Biochemist: An arginine on one of the target's strands stands out at this site, with a glutamate close by. What protein is it, and what are we starting from?

Structural biologist: It is pyridoxamine 5'-phosphate oxidase from Actinomycetes, possibly just one domain, and the binder is an antibody Fv. All structures and binding effects here are computed predictions, with no measurements behind them.

Biochemist: Then this is the target sequence: MAKMTEQEREEFLAAPHVGVLSVAGAPGRPPTSVPTFYAYEPGGEITMFTGTQRRAPKRIDLIKAAGVVTLVVQREEMPPAYVTVEAELVSVGKPTPEQMLTIARRYMPEEHAQGYVQTELGDPENIVTFFTFRPTRWFSSDTSR

And this is the starting antibody: VH: QVQLQESGPGLVKPSETLSLTCTVSGFSVSDYYWHWVRQAPGKGLEWLGVITRKGKTYYNTPFTSRLTISVDTSKNQFSLKLSSVTAADTAVYYCAREKHSAIDHWGQGTLVTVSS VL: EIVLTQSPDFQSVTPKEKVTITCRASQSIGILVHWYQQKPDQSPKLLIKHDTALESGIPSRFSGSGSGTDFTLTINSLEAEDAATYYCQQNHKNRGTFGQGTKLEIK

Here is the predicted structure of the unmutated complex.
């Protein structure tokens, strides 16, 4: 059993892993889980954005109803490692393009980040929502010891 | 079933310190944010301050010099001290829990009267 | 500092009417607004959290809406038991504020 130290798990989350965001589903439905880009710096909050259809913003509604989410990030190579964070919803709003770019640049080169943000904002049926979450509980494992 | 119960003297003399304790049942005081809110007779709710899971405190600006909020994890309690009270501090005082960024549970409230 | 301003301060209402209470925030910074009901001589009770989410055990005639700076609590078919004072509230950056309250009375 190889738990990470507090510093190690925060640094792991700060690296640009593609995370899996999970939120409680509607009554009788399983949790909703989606891959997500996010930003995080040790000691700080988690930021992310998501696009939803204008007429069916189900993910936004689920996040607001629960007020808490789970984010899991992992090492994609052997030996396995992961960090799971429970985090409380702190803010919900419309992003600026620069807020979206700050997140996208963690995962892709500048010109690709610009294109990604333009694609997300360019569809009038896609509503982009920006979230801030406060970490509350951490779980981790690193099988490399 | 969460229960919050305020306790402390109902009468405090002017210039003295008002001291209240909130006893928490059903949950650990270490797991949530805890608020104090007051309501003067016939008036609206006035937020006083909060203590976080990590013990950091945030106070409403007019009370910054007089208010102390603290936690006693061994007794599962948190407390309020308001120094140098006047008649304007006469109010019902509520303790309250914040869960998922919303205040979801309130104590019954306790009236504190500031009078000679 | 975020100020919440409610409207109206007072309203006399008839049962079965639709009632709308508004809350305006002084800044548009992604705050989450919560709504509370306080009946005479009782503690406040959470009705709506995170702008729109109905708290467990609260009747479906209550709903919340709004975003940015303008938020609304709606009671779609008022019942006599809904006579109370209603407050909006927020906790942005761990600094709470309440609106001044809206008192509803039954005619």
């Amino acid at each position: 059993m190889a738990k990470m130290t507090e510093q190690e798990r925060e640094e792991f989350l700060a690296a640009p892993h593609v995370g899996v965001l999970s939120v409680a589903g509607a009554p009788g439905r399983p949790p909703t889980s989606v891959p997500t880009f996010y930003a995080y710096e040790p000691g700080g909050e988690i930021t992310m954005f998501t696009g939803t259809q204008r007429r069916a913003p189900k993910r936004i509604d689920l996040i607001k109803a629960a007020g808490v989410v789970t984010l899991v990030v992992q090492r994609e190579e052997m030996p396995p490692a992961y960090v799971t964070v429970e985090a409380e919803l702190v803010s919900v709003g419309k992003p600026t393009p620069e807020q979206m770019l700050t997140i996208a640049r963690r995962y892709m080169p500048e010109e690709h980040a610009q294109g990604y943000v333009q694609t997300e904002l360019g569809d009038p049926e896609n509503i982009v929502t920006f979230f801030t979450f406060r970490p509350t509980r951490w779980f981790s494992s690193d099988t490399s010891r | 079933q969460v229960q919050l119960q305020e306790s402390g003297p109902g009468l405090v003399k002017p210039s003295e310190t008002l001291s209240l304790t909130c006893t928490v049942s059903g949950f650990s005081v270490s797991d949530y944010y805890w608020h104090w809110v007051r309501q003067a007779p016939g008036k609206g709710l006035e937020w006083l301050g909060v203590i976080t899971r990590k013990g950091k405190t945030y106070y409403n600006t007019p009370f910054t010099s007089r208010l102390t909020i603290s936690v006693d994890t061994s007794k599962n309690q948190f407390s309020l001290k308001l120094s140098s009270v006047t008649a304007a501090d006469t109010a019902v005082y509520y303790c309250a829990r914040e869960k998922h960024s919303a205040i979801d549970h309130w104590g019954q409230g306790t009236l504190v009267t500031v009078s000679s | 500092e975020i100020v919440l301003t409610q409207s109206p301060d007072f309203q006399s209402v008839t049962p079965k009417e639709k009632v709308t209470i508004t809350c305006r925030a002084s800044q548009s910074i992604g705050i989450l607004v919560h709504w509370y009901q306080q009946k005479p001589d009782q503690s406040p009770k959470l009705l709506i959290k995170h702008d729109t989410a109905l708290e467990s055990g609260i009747p479906s005639r209550f709903s919340g809406s709004g975003s940015g700076t303008d938020f609304t609590l709606t009671i779609n078919s008022l019942e006599a038991e809904d006579a109370a004072t209603y407050y909006c509230q927020q906790n942005h950056k761990n600094r709470g504020t309440f609106g001044q309250g809206t008192k509803l009375e039954i005619k």

How do we refer to the residues?

Structural biologist: H: and L: mark the antibody's heavy and light chains, and target residues, such as that pair, Arg134 and Glu88, have no prefix. Numbering runs sequentially along each chain rather than following an antibody scheme. Each variant is compared with the parent, the best design so far.

Biochemist: What's the binding outcome of L: asparagine 94 to glutamine?

Structural biologist: No meaningful shift is predicted, so the parent stays. L:Asn94, in CDR-L3, hydrogen-bonds to Arg134. Glutamine carries the same amide one carbon farther out and only grazes the arginine, which suggests that this bond contributes little.

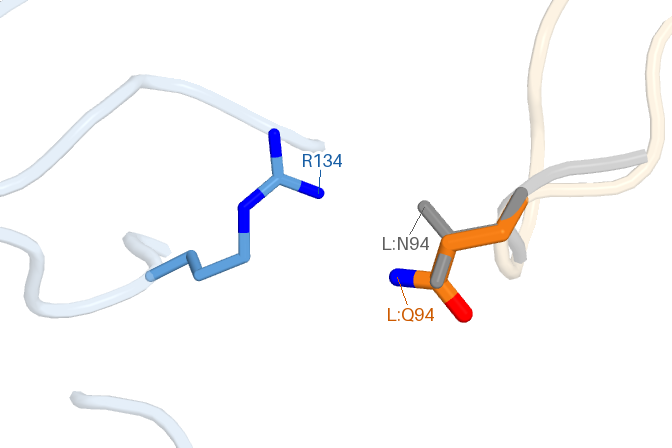
L: asparagine 94 to glutamine, with the old side chain gray, the new one orange and the target's Arg134 blue. Here and below, any dashes link polar atoms that lie close in one sampled model; the text goes by what most predictions agree on, which may be fewer bonds.

Biochemist: If L: glycine 30 to asparagine were the only difference from the parent, would binding remain the same?

Structural biologist: No, it is predicted to increase, and this becomes the parent. In CDR-L1, L:Gly30 makes a backbone-to-backbone hydrogen bond with Val92. Asparagine instead rests against Val92 and Gly93, while H:His100 loses its backbone hydrogen bond to Glu88. The added packing along the target's strand seems to outweigh those losses.

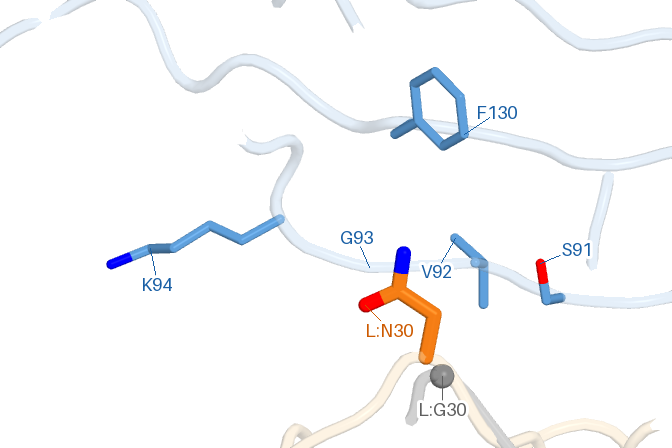
L: glycine 30 to asparagine, beside the target's Ser91, Val92 and Gly93.

Biochemist: True or false: L: aspartate 51 to phenylalanine would cost the antibody some binding.

Structural biologist: True, and the predicted loss is large. L:Asp51, in CDR-L2, forms a salt bridge with Lys64 on a target helix. Phenylalanine is bulky and has no charge to offer the lysine. That is a likely cause, though the variant has no reliable bound structure to inspect.

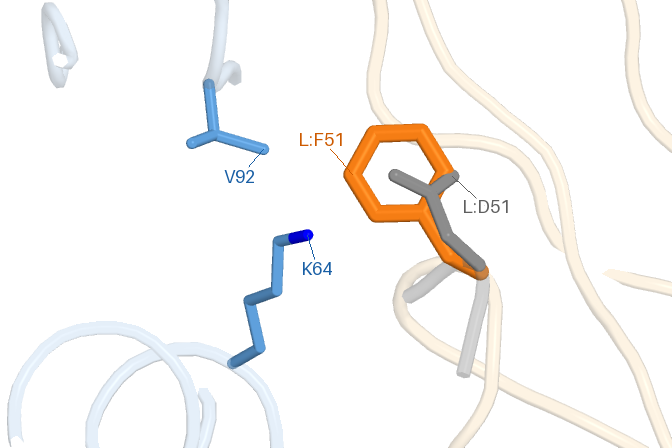
L: aspartate 51 to phenylalanine, with the target's Lys64 and Val92.

Biochemist: I'm deciding whether to order H: histidine 100 to arginine. Does it bind better or worse than the parent?

Structural biologist: Worse; predicted binding drops. H:His100, in CDR-H3, lies against Gly67 and Val68. Arginine keeps that packing, reaches Glu88, hydrogen-bonds to the backbone of Ala66 and bonds to Glu88 through its own backbone. These contacts don't explain the drop, and they show that a busier interface need not be a better one.

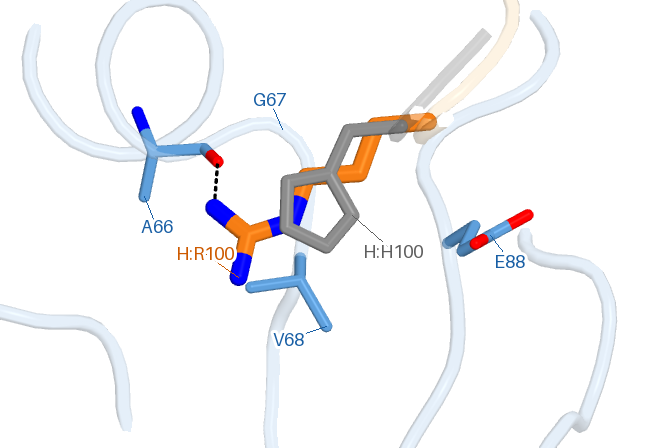
H: histidine 100 to arginine, among the target's Ala66, Gly67, Val68 and Glu88.

Biochemist: What does H: arginine 53 to glutamine do to binding?

Structural biologist: It brings a large predicted reduction. H:Arg53, in CDR-H2, makes a salt bridge with Glu88 and leans on Thr136, despite sitting near the similarly charged Arg134. With glutamine, the antibody can't be placed with any certainty. A shorter, neutral side chain cannot keep the salt bridge, which probably matters more than any relief from repulsion.

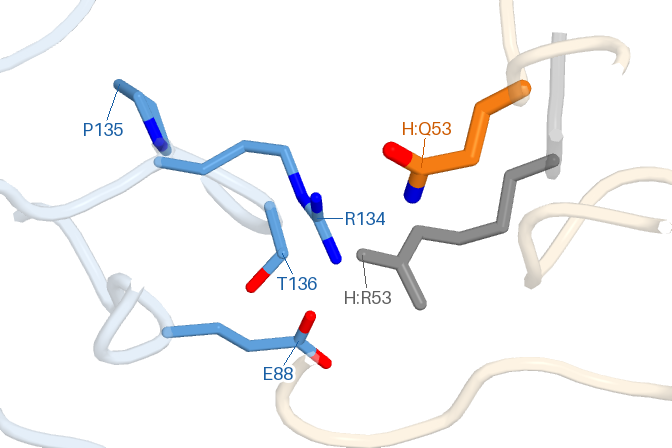
H: arginine 53 to glutamine, near the target's Glu88, Arg134 and Thr136.

Biochemist: With L: alanine 53 to leucine as the only replacement, would binding stay the same?

Structural biologist: No, it is expected to fall sharply. L:Ala53, in CDR-L2, sits against Ala65 on the helix, and the leucine variant has no convincing position on the target. Both side chains are nonpolar, so I suspect size: a methyl group fits where a larger, branched group may not.

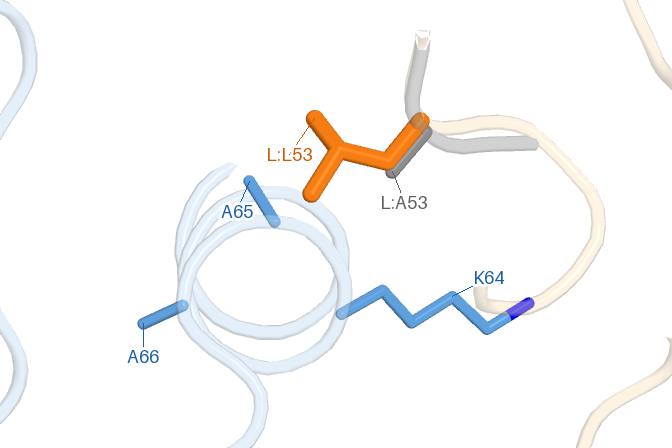
L: alanine 53 to leucine, laid onto the parent's pose beside the target's Lys64, Ala65 and Ala66.

Biochemist: True or false: L: asparagine 30 to threonine would leave binding intact.

Structural biologist: False; much of the predicted binding is lost. L:Asn30 lies along Val92 and Gly93, whereas threonine yields no trustworthy complex. Glycine and asparagine both tolerate backbone shapes that a beta-branched residue finds difficult, so the loop may need that freedom.

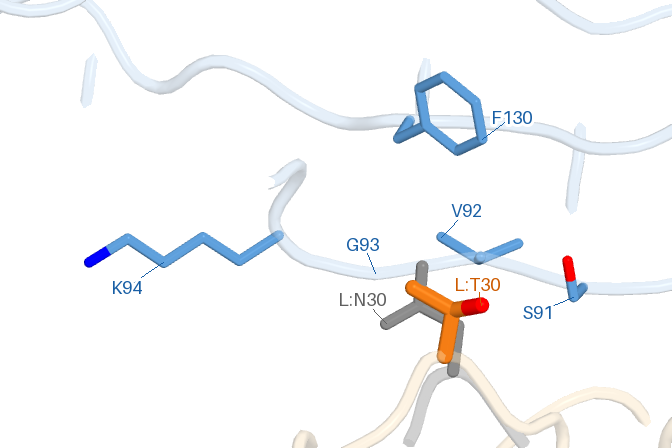
L: asparagine 30 to threonine, alongside the target's Ser91, Val92 and Gly93.

Biochemist: Suppose I order H: tyrosine 33 to arginine. Is it better or worse than the parent?

Structural biologist: Better; modelled binding improves, and this is the new parent. H:Tyr33, in CDR-H1, lies against Arg134 and hydrogen-bonds to it. Arginine keeps the packing but loses the bond and brings positive charges together, so the gain is surprising. Flat guanidinium groups can stack despite their charge, which might apply here. H:His100 also regains its backbone hydrogen bond to Glu88, so part of the benefit may be indirect.

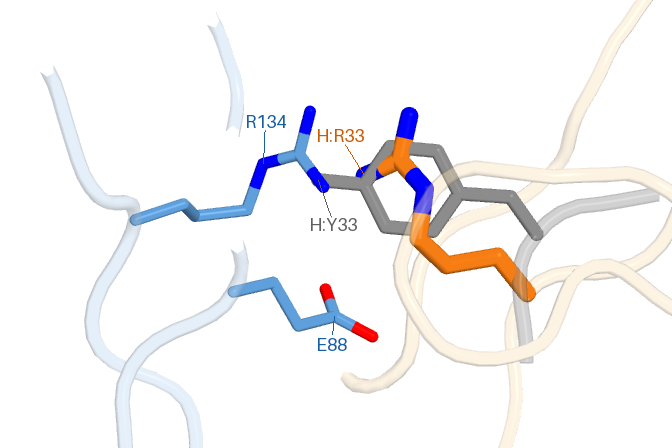
H: tyrosine 33 to arginine, with the target's Glu88 and Arg134.

Biochemist: What's the outcome of L: threonine 52 to tryptophan?

Structural biologist: A steep reduction in computed binding. L:Thr52, in CDR-L2, only brushes Lys64, while tryptophan spreads over Asp61, Lys64 and Ala65. The extra contact doesn't account for the loss. Possibly the big ring keeps water from charged groups or crowds the loop against the helix.

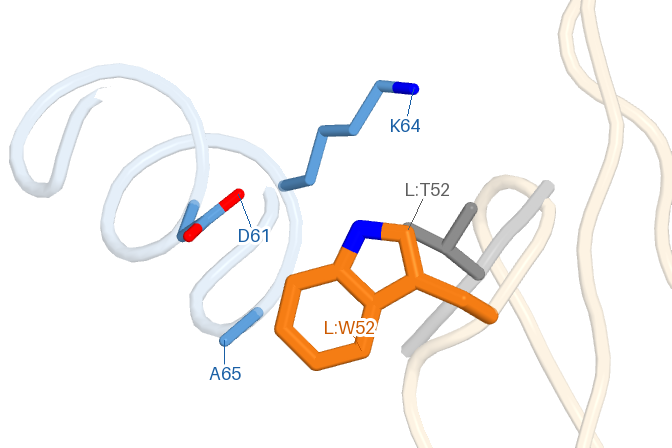
L: threonine 52 to tryptophan, beside the target's Asp61, Lys64 and Ala65.

Biochemist: If only H: histidine 100 to aspartate separated a variant from the parent, would binding be unchanged?

Structural biologist: No, it is predicted to decrease greatly. In this parent, H:His100 covers Gly67 and Val68, hydrogen-bonds to the backbone of Ala66 and uses its own backbone to bond with Glu88. Aspartate leaves the binding arrangement unresolved. It offers less packing surface and could put a negative charge near Glu88. Since arginine also falls short, histidine's size and shape probably matter as well as charge.

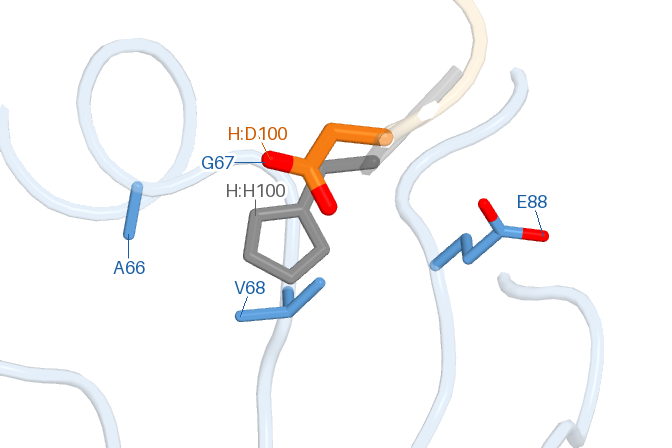
H: histidine 100 to aspartate, with the target's Ala66, Gly67, Val68 and Glu88.

Biochemist: True or false: H: arginine 53 to glutamate would cost some binding.

Structural biologist: True, the prediction is a loss. The salt bridge to Glu88 disappears, and the packing against Thr136 dwindles to a light touch. Together with glutamine, this suggests that the position needs a long, positive side chain. Charge alone doesn't explain why reversal is less damaging than neutralization, though the two variants have different parents.

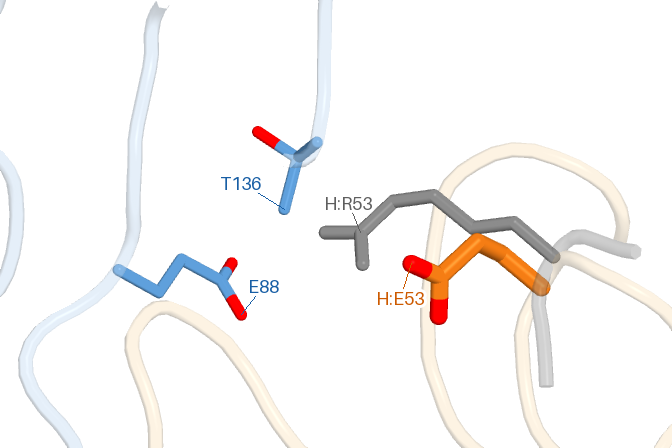
H: arginine 53 to glutamate, near the target's Glu88 and Thr136.

Biochemist: Would ordering L: leucine 32 to glutamate get me a better or a worse binder?

Structural biologist: A far worse one, by prediction. L:Leu32, in CDR-L1, stretches across Leu89, Val90, Ser91 and Val92, and no dependable complex emerges with glutamate. Burying a carboxylate against that strand would presumably strip away its water without supplying a charged partner.

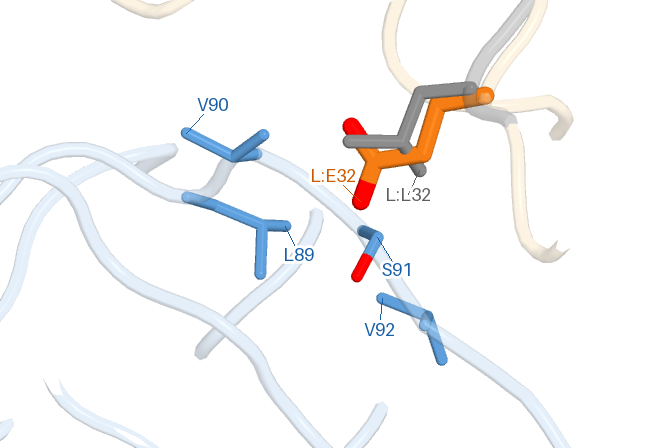
L: leucine 32 to glutamate, laid onto the parent's pose along the target's Leu89, Val90, Ser91 and Val92.

Biochemist: What happens to binding with H: alanine 102 to serine?

Structural biologist: An improvement is predicted, and the variant becomes the parent. Neither residue at this CDR-H3 position makes lasting contact with the target, so the contacts offer no explanation. The hydroxyl might influence the loop's shape, but that is conjecture.

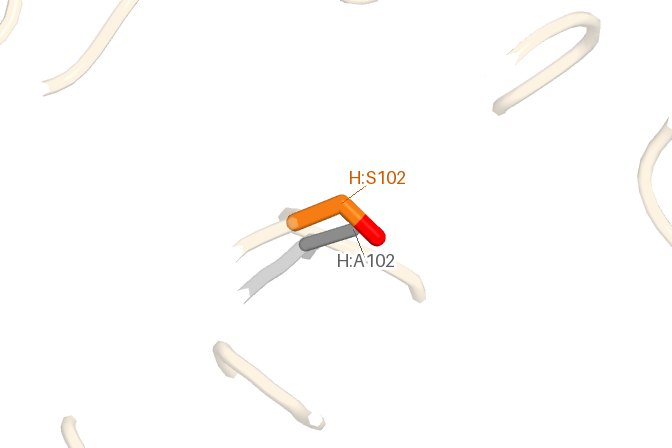
H: alanine 102 to serine, with no target residue close enough to be drawn.

Biochemist: Would binding remain the same with just L: asparagine 94 to aspartate?

Structural biologist: Yes, it is predicted to be about the same, and the parent stays. L:Asn94 by now has only glancing contact with Arg134, while aspartate forms a salt bridge with it. The attraction may just repay the cost of taking the charges out of water. As with glutamine, changing this contact makes little difference.

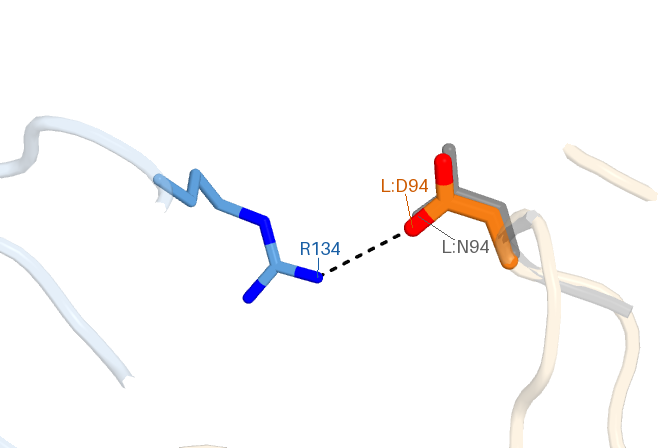
L: asparagine 94 to aspartate, beside the target's Arg134.

Biochemist: True or false: H: arginine 33 to histidine would give up some binding.

Structural biologist: True, and the computed loss is large. H:Arg33 rests against Arg134, which histidine scarcely reaches, and a new hydrogen bond from H:His100 to Glu88 doesn't compensate. Tyrosine and arginine both extend far enough to lie against Arg134, so reach looks like the shared requirement.

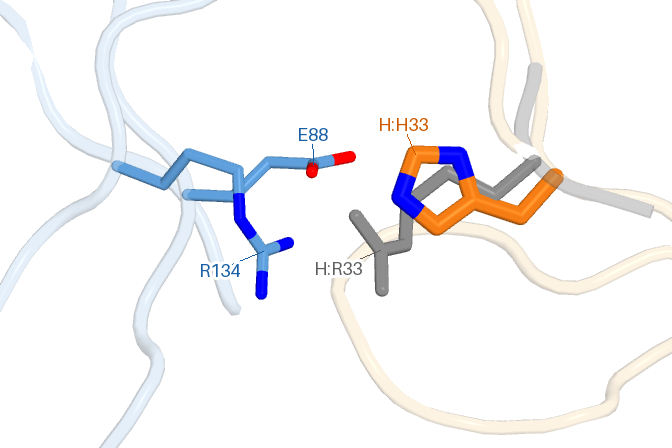
H: arginine 33 to histidine, with the target's Glu88 and Arg134.

Biochemist: Which design comes out best overall?

Structural biologist: The one combining L: glycine 30 to asparagine, H: tyrosine 33 to arginine and H: alanine 102 to serine. Its predicted binding is far better than the starting antibody's, with moderate confidence in the modelled interface. Its sequence is: VH: QVQLQESGPGLVKPSETLSLTCTVSGFSVSDYRWHWVRQAPGKGLEWLGVITRKGKTYYNTPFTSRLTISVDTSKNQFSLKLSSVTAADTAVYYCAREKHSSIDHWGQGTLVTVSS VL: EIVLTQSPDFQSVTPKEKVTITCRASQSINILVHWYQQKPDQSPKLLIKHDTALESGIPSRFSGSGSGTDFTLTINSLEAEDAATYYCQQNHKNRGTFGQGTKLEIK

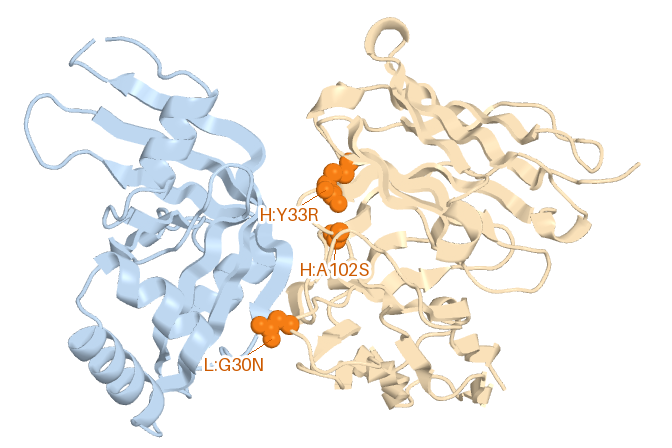
The whole final complex, with the target pale blue, the antibody pale orange and the side chains that differ from the start as orange spheres.

Biochemist: So what does this target want from a binder?

Structural biologist: Along the strand from Leu89 to Gly93, the predictions favor nonpolar packing from L:Leu32, with L:Asn30 preferred over glycine or threonine. At the helix, they favor the negative L:Asp51 facing Lys64 and the small L:Ala53 against Ala65. Around Glu88 and Arg134, they favor the positive H:Arg53 for the glutamate and the long H:Arg33 against the arginine, while H:His100 fits its ring against Gly67 and Val68. H:Ser102 is preferred to alanine without a steady contact of its own.

The final model also has a salt bridge from H:Glu98 to Arg134, and hydrogen bonds from H:Ser101, L:Lys49 and L:His50 to the backbones of Leu89, Ala65 and Lys64 respectively, though no replacement tests these.

The predictions argue against adding bulk in CDR-L2, putting acids in place of L:Leu32, H:Arg53 or H:His100, and shortening the side chain of H:Arg33. They don't reward extra contacts for their own sake: a salt bridge in place of L:Asn94 brings no clear gain, and larger replacements for H:His100 and L:Thr52 touch more of the target yet fare worse.